Mutating a minibinder against an HxlR-type helix-turn-helix protein

The target is an HTH hxlR-type domain-containing protein from Actinomycetes, or possibly one domain of it. Its site spans a helical surface bearing several arginines and a neighbouring pair of strands joined by a proline-rich loop.

Target sequence: MTRTYDDGCGIAHALDLVGERWALLVVRELLLGPKRFTDLRAGLPGVSANILSQRLRELEAGGIVARTTLPPPAGVAVYALRPRGAELEPVVLALGSWGIRSPTLPRDAHLGVDSVILSLAAQLTHTEPPATYELRLGAYQFAVRLHDGSVDVSRGSAERPEAVITTTPRQLDAIVSGDRTLSDVVATGEASVDGDEDAANRFATYFAPV

Starting binder, 73 residues: MAADYEDRLEKAWEAIAEKGPEYYELADELYDRIIKKRFESGTSLDSLYRAAERYLQALEYLAEGRFEEVEKI

Predicted starting complex, target first:
């Protein structure tokens, strides 16, 4: 770590660790599990390989990220958050909540799968009735459970989901933000629903635009 | 077996990391061609383990700068 603010404030020290360009976005990309270098880069449009490599070294030196290996047959080197790095999850989510309320938010820019999934917690307003959904975003599947005032997300298929919603990250964002209804997105062919239609239409009602 | 694989992979990756970030992407391209493609094709578990061994061998050659050997895999 070559850059510091020389300030004893917790905020200043946090910025010493994760304040470089891309640093917190790398943390965001690892919140839902480990990733290869190439998969990290794919989630960060515009980052060069040199810059990403440098950020990963700095995050490793700061005790936030670790390089590890998956056992065969996956058999690949990946980056994962260390426990100290995983503690940044509520910080990243709070920063995202603050940022999405900006009147200058670039609504046409890239929106990644992990970004949309992580934003669900920030937009949640209630969990009544409780429900389980499966969200399919391209090649990725997520189990989403709404209960007890919280939303739990895990990668993979949901067990007994009330509805399976297949769409894109951008359309899912539009639905949970209230910009489009699920019915309209289905009517244009940009989403599909399997399961209980009433439950599917209720999905957006759990969330509010920020 | 899994521990031996992981130790070899870590050693090879450490050597690749010293060469520069373009080598990370070369290694991931090899992974996509050798392992990921087989996961997508729905091959047997035995075939996946053999692909993992061939990927590791390719990675070890890459770490040593033995590009002709990498191409043979």
């Amino acid at each position: 770590m070559t850059r510091t603010y020389d300030d004893g404030c917790g905020i200043a020290h946090a910025l010493d660790l994760v304040g470089e360009r891309w640093a917190l976005l790398v943390v965001r990309e690892l919140l839902l599990g480990p990733k290869r270098f190439t998969d990290l880069r794919a989630g960060l449009p515009g980052v060069s390989a040199n810059i990403l490599s440098q950020r990963l070294r700095e995050l490793e030196a700061g005790g936030i990220v670790a390089r590890t290996t998956l056992p065969p047959p996956a058999g690949v080197a990946v980056y994962a958050l260390r426990p100290r790095g995983a503690e940044l999850e509520p910080v990243v989510l709070a920063l995202g909540s603050w940022g999405i309320r900006s009147p200058t938010l670039p609504r046409d820019a890239h929106l990644g799968v992990d970004s949309v999934i992580l934003s669900l917690a920030a937009q949640l307003t209630h969990t009544e009735p409780p429900a389980t959904y499966e969200l399919r975003l391209g090649a990725y599947q997520f189990a989403v459970r709404l209960h007890d005032g919280s939303v739990d997300v895990s990668r993979g298929s949901a067990e007994r989901p009330e509805a399976v919603i297949t769409t894109t990250p951008r359309q899912l964002d539009a639905i949970v933000s209230g910009d489009r209804t699920l019915s309209d997105v289905v009517a244009t062919g940009e989403a599909s629903v399997d399961g209980d239609e009433d439950a599917a239409n209720r999905f957006a009602t759990y969330f509010a635009p920020v | 077996m899994a521990a031996d694989y992981e130790d070899r992979l870590e050693k090879a990756w450490e050597a690749i990391a010293e060469k520069g970030p373009e080598y990370y992407e070369l290694a991931d391209e090899l992974y996509d061609r050798i392992i990921k493609k087989r996961f997508e094709s729905g091959t047997s578990l035995d075939s996946l383990y053999r692909a993992a061994e061939r990927y590791l061998q390719a990675l070890e050659y890459l770490a040593e700068g033995r590009f002709e050997e990498v191409e043979k895999i």

The target's helical surface includes Phe37, Thr38, Arg41, Ser53 and Arg57, with Arg36 just before it. Its loop carries Pro72, Pro73 and Ala74 and leads into a strand with Gly75, Val76, Ala77 and Tyr79. All structures and binding outcomes here are computed, and none has been checked by experiment. Each mutant is compared with the parent sequence, meaning the best design so far.

Mutant 1 is E25M, and predicted binding is essentially unchanged. Glu25, in binder helix 2, lies against target Phe37 and forms a salt bridge with Arg41. Methionine gives up the charge pair but touches target Phe37, Arg41 and Ala49, which may compensate. The parent sequence keeps glutamate.

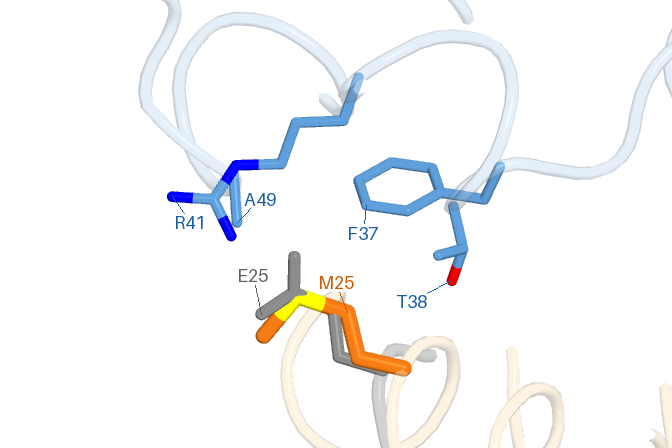
E25M beside target Phe37, Thr38, Arg41 and Ala49, with the old side chain gray, the new one orange and target residues blue. Throughout, dashed lines are the polar contacts of just the one model drawn; only those that persist from model to model count as bonds in the text.

Mutant 2, E25R, has greatly reduced predicted binding. The binder can no longer be placed reliably on the target. A likely cause is a positive charge facing target Arg41, since neutral methionine is tolerated here.

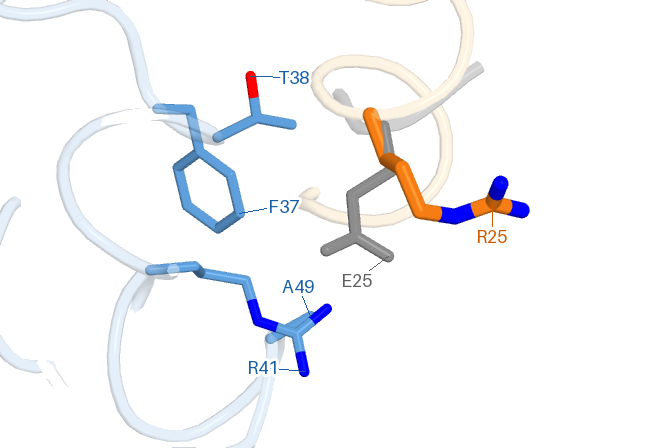
E25R with target Phe37, Thr38, Arg41 and Ala49.

With D28E, mutant 3, predicted binding is reduced. Asp28 in binder helix 2 hydrogen bonds to the side chain and backbone of target Thr38, while its own backbone bonds to Arg36. Glutamate keeps the Thr38 bonds and adds a salt bridge to Arg36 and a bond to the Phe37 backbone, but its own backbone bond is lost. The extra methylene may spoil a close fit.

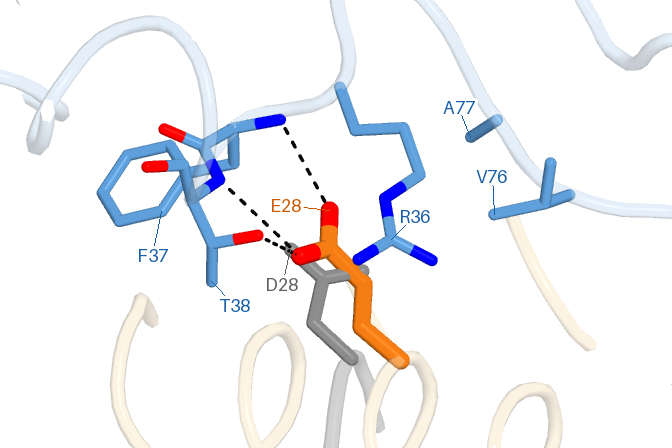
D28E near target Arg36, Phe37 and Thr38.

Mutant 4 carries L9N, and predicted binding is improved. Leu9 in binder helix 1 rests against target Thr69 and Val76, whereas asparagine hydrogen bonds to the backbone of Gly75. An exposed strand edge plausibly suits a small amide. Binder Trp13 also gains a bond to Gly75, although it does so in E25M and D28E without a net benefit. L9N enters the parent sequence.

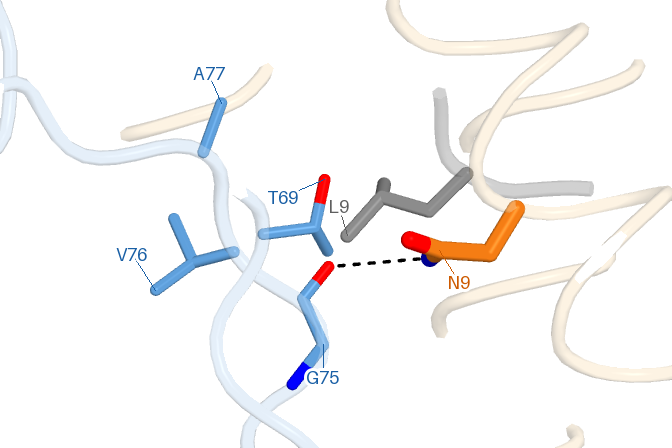
L9N with target Thr69, Gly75, Val76 and Ala77.

In mutant 5, D32K, predicted binding is sharply reduced. Asp32 in binder helix 2 forms a salt bridge with target Arg36, and with lysine the model finds no dependable arrangement of the complex. Attraction has probably become repulsion.

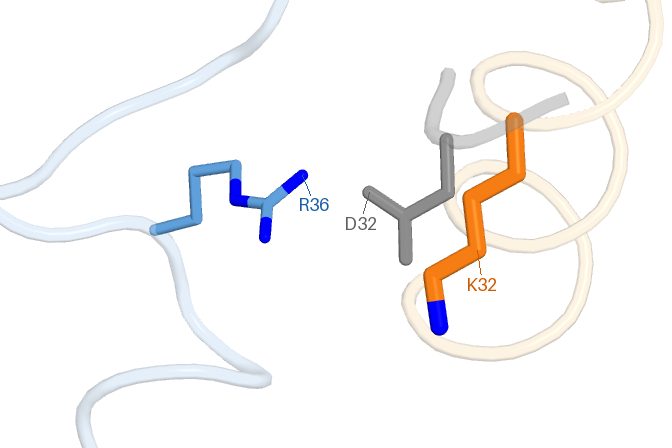
D32K and target Arg36.

Mutant 6 is I35Y, for which predicted binding is reduced. Ile35 in binder helix 2 only grazes target Pro73 and Ala74. Tyrosine hydrogen bonds to both backbones and leans on Pro73, while binder Tyr24 loses its packing against target Tyr79. The contacts do not clearly explain the decline.

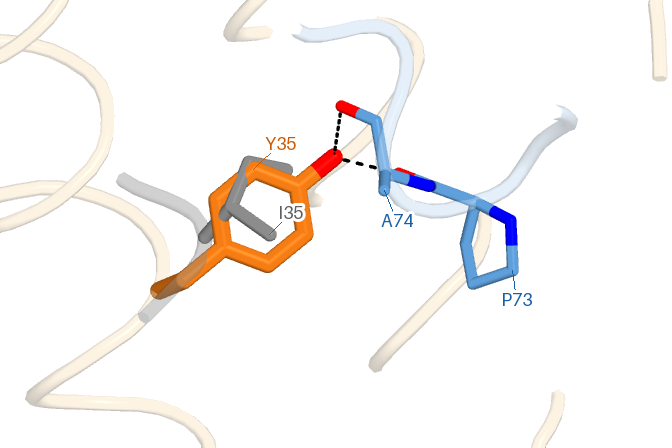
I35Y beside target Pro73 and Ala74.

D32Y, mutant 7, leaves predicted binding greatly reduced. The salt bridge to target Arg36 disappears, and the tyrosine finds no lasting partner. Because this side chain is neutral, losing the acid appears costly even without added repulsion, though bulk may contribute.

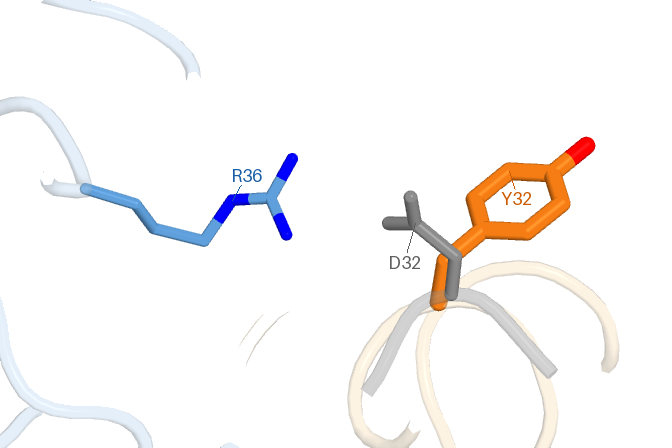
D32Y and target Arg36.

Mutant 8 carries D28Q, and predicted binding is strongly reduced. The binder sits differently, and glutamine maintains none of the aspartate's bonds to target Arg36 and Thr38. Together with D28E, this suggests that both short reach and negative charge matter here.

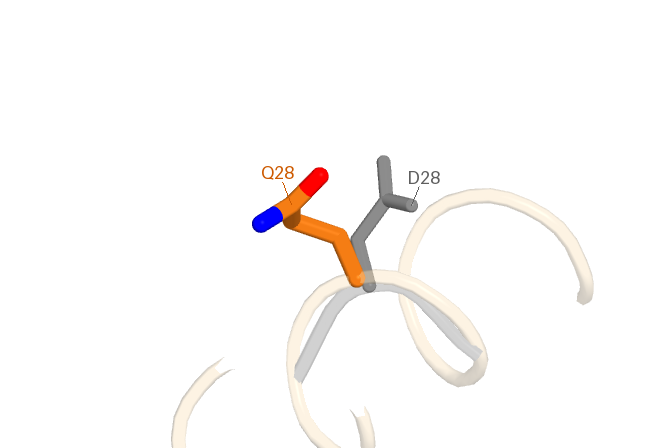
D28Q with the old binder laid onto the new pose, where no target residue is close enough to be drawn.

For mutant 9, Y31R, predicted binding is greatly reduced. Tyr31 in binder helix 2 lies against target Arg36, Ala74 and Val76, linking the two halves of the site. With arginine the binder's placement becomes uncertain, perhaps because a flat ring is lost and a positive charge arrives near Arg36.

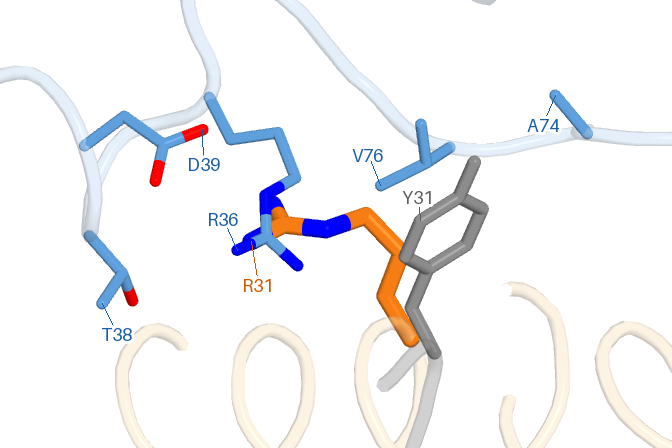
Y31R laid onto the earlier design's pose, with target Arg36, Thr38, Asp39, Ala74 and Val76.

Mutant 10, P21Q, shows sharply reduced predicted binding. Pro21, in the loop before binder helix 2, nestles against target Phe37, Ala49, Asn50 and Ser53. Glutamine yields no trustworthy model of the complex. There may be too little room for a long side chain.

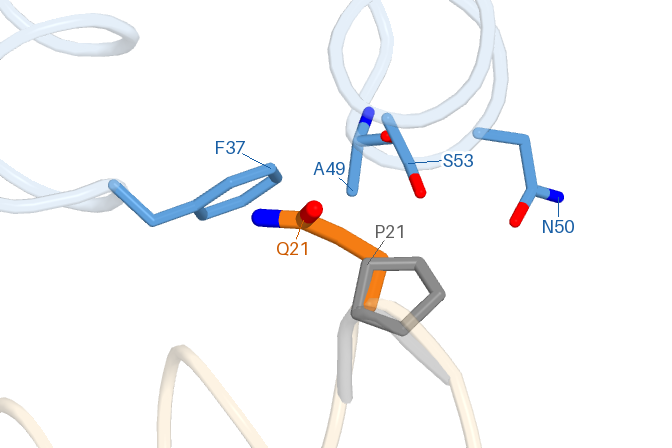
P21Q laid onto the earlier design's pose, with target Phe37, Ala49, Asn50 and Ser53.

Mutant 11, P21G, shows improved predicted binding. The proline's packing is gone, but the glycine backbone hydrogen bonds to target Ser53, and binder Ala17 reaches target Arg67. A flexible residue with no side chain may let the loop approach more closely, which also fits the glutamine result. P21G joins L9N in the parent sequence.

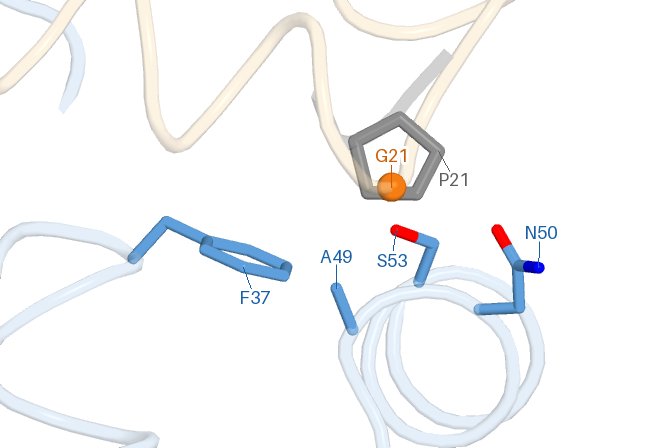
P21G with target Phe37, Ala49, Asn50 and Ser53.

With A52S, mutant 12, predicted binding is about unchanged. Ala52 in binder helix 3 touches target Pro73. Serine keeps that contact and adds a hydrogen bond to the proline's backbone, which may only repay the cost of taking a hydroxyl out of water. The mutation is not kept.

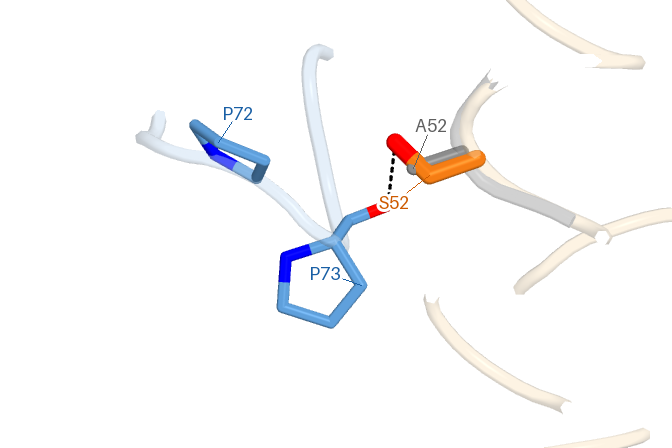
A52S beside target Pro72 and Pro73.

Mutant 13 combines Y24F and A52G, and predicted binding is improved. In binder helix 2, Phe24 lacks the tyrosine's hydrogen bond to target Tyr79, but still lies against Phe37 and Tyr79 and now meets Ser53. Binder Gly52 hardly reaches target Pro73, and binder Leu48 loses contact with it, while binder Glu25 gains a hydrogen bond to target Thr38. Helix 2 may be seated better, but neither mutation can be credited alone. Both pass into the parent sequence.

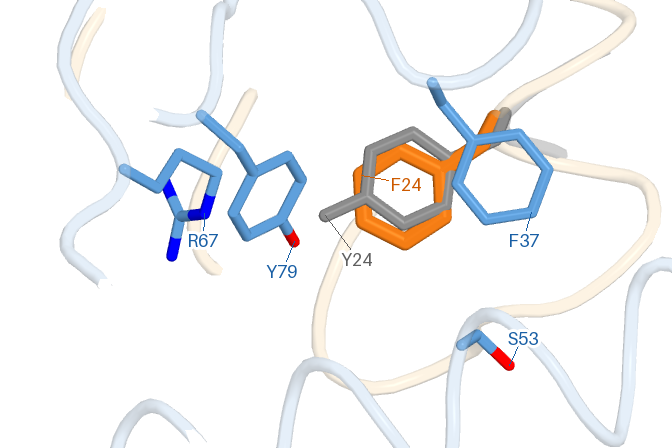
Y24F with target Phe37, Ser53, Arg67 and Tyr79.

Mutant 14 pairs E18D with D32R, and predicted binding is reduced. Position 18 in binder helix 1 only brushes target Arg57 with either acid. Binder Arg32 replaces the salt bridge to target Arg36 with neighbouring positive charges, and the bonds from binder Glu25 to Thr38 and from the binder's Asp28 backbone to Arg36 are lost. The other substitutions at 32 make D32R the likelier cause, though it is not isolated.

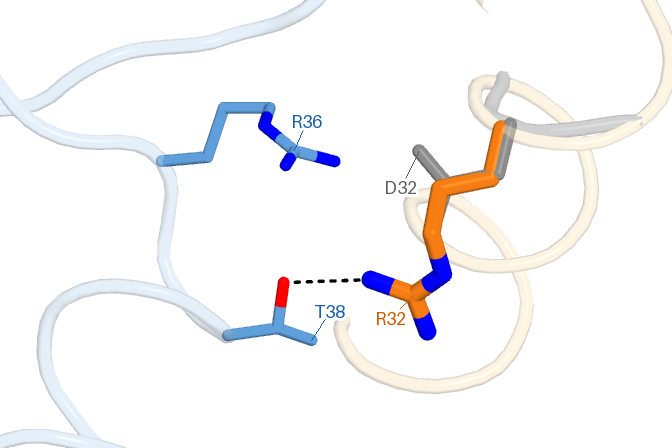
D32R near target Arg36 and Thr38.

Mutant 15 repeats Y31R on the current parent sequence, and predicted binding is greatly reduced. Arginine keeps the tyrosine's contacts with target Ala74 and Val76 and bonds to the Ala74 backbone, but no longer lies against Arg36. Binder Gly21 and Phe24 also lose hold of target Ser53. An extra hydrogen bond seems a poor replacement for the ring.

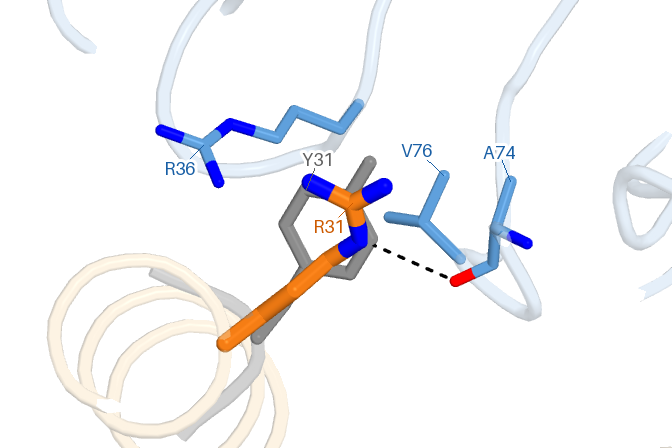
Y31R with target Arg36, Ala74 and Val76.

In mutant 16, Y5F with Y55V, predicted binding is reduced. Position 5 in binder helix 1 rests on target Pro72 with either ring. Tyr55 in binder helix 3 touches target Val76, a contact that the shorter valine does not sustain.

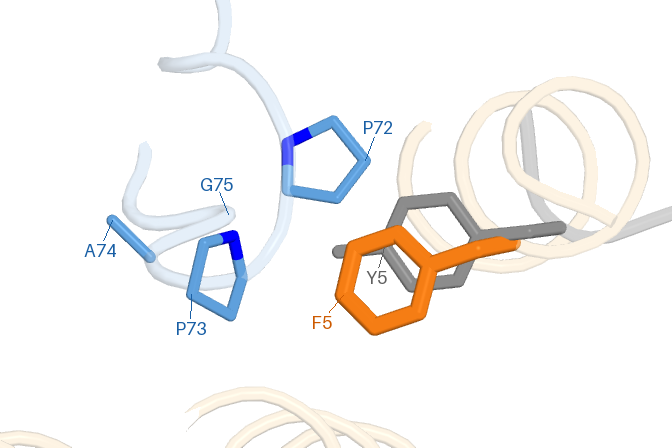
Y5F beside target Pro72, Pro73, Ala74 and Gly75.

Mutant 17 is Y55V alone, and predicted binding is reduced here too. The contact with target Val76 is again lost, suggesting that the position needs a large side chain to span the gap. Y55V is enough to account for a decline without Y5F.

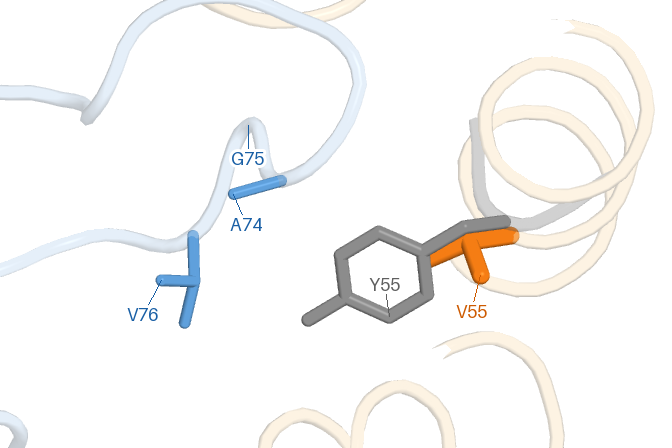
Y55V with target Ala74, Gly75 and Val76.

Mutant 18, W13Y, has reduced predicted binding. Trp13 in binder helix 1 covers target Thr69, Val76 and Ala77 and hydrogen bonds to the Gly75 backbone. Tyrosine loses Thr69 and bonds to the Ala77 backbone instead. The backbone bonds from binder Ala17 and Gly21 to target Arg57 and Ser53 also vanish, so the indole may help position the whole helix.

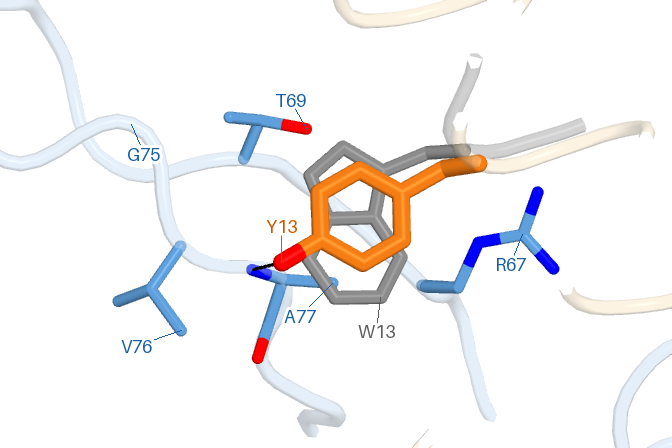
W13Y with target Arg67, Thr69, Gly75, Val76 and Ala77.

The best design is mutant 13, carrying L9N, P21G, Y24F and A52G. Its predicted binding is greatly improved over the start, and its interface is modelled with confidence.

Final sequence: MAADYEDRNEKAWEAIAEKGGEYFELADELYDRIIKKRFESGTSLDSLYRAGERYLQALEYLAEGRFEEVEKI

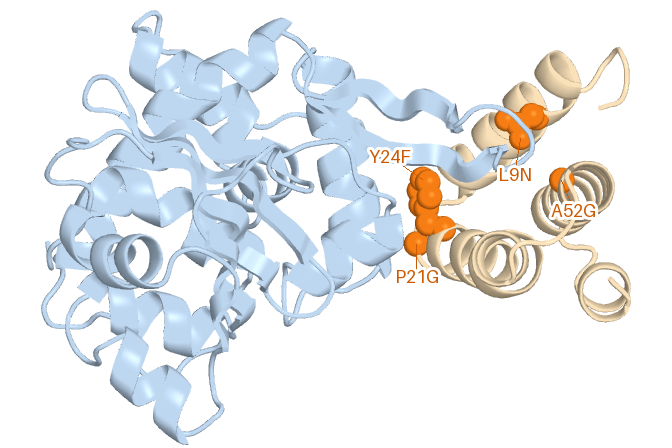
The final complex, with the target pale blue, the binder pale orange and side chains that differ from the start as orange spheres.

Against this target, the predictions favor an acidic face on binder helix 2, with a short Asp28 bonding to target Thr38 and Asp32 pairing with target Arg36. Binder position 25, opposite target Arg41, accepts glutamate or methionine. They also favor aromatic side chains on the binder: Phe24 against target Phe37 and Tyr79, and Trp13, Tyr31 and Tyr55 around target Val76. Binder Tyr5, Phe39 and Tyr49 cover the target's Pro72 and Pro73, although the need for rings there is untested.

Elsewhere on the binder the predictions prefer compact residues: asparagine at 9 to bond with the target's Gly75 backbone, and glycine at 21 beside target Ser53. Alanine, serine and glycine all appear tolerated at 52. The predictions disfavor positive charge at binder positions 25, 31 and 32, longer side chains at 21 and 28, tyrosine at 32 or 35, and smaller side chains at 13 and 55. An added hydrogen bond does not by itself improve predicted binding, particularly when existing contacts are lost along the way.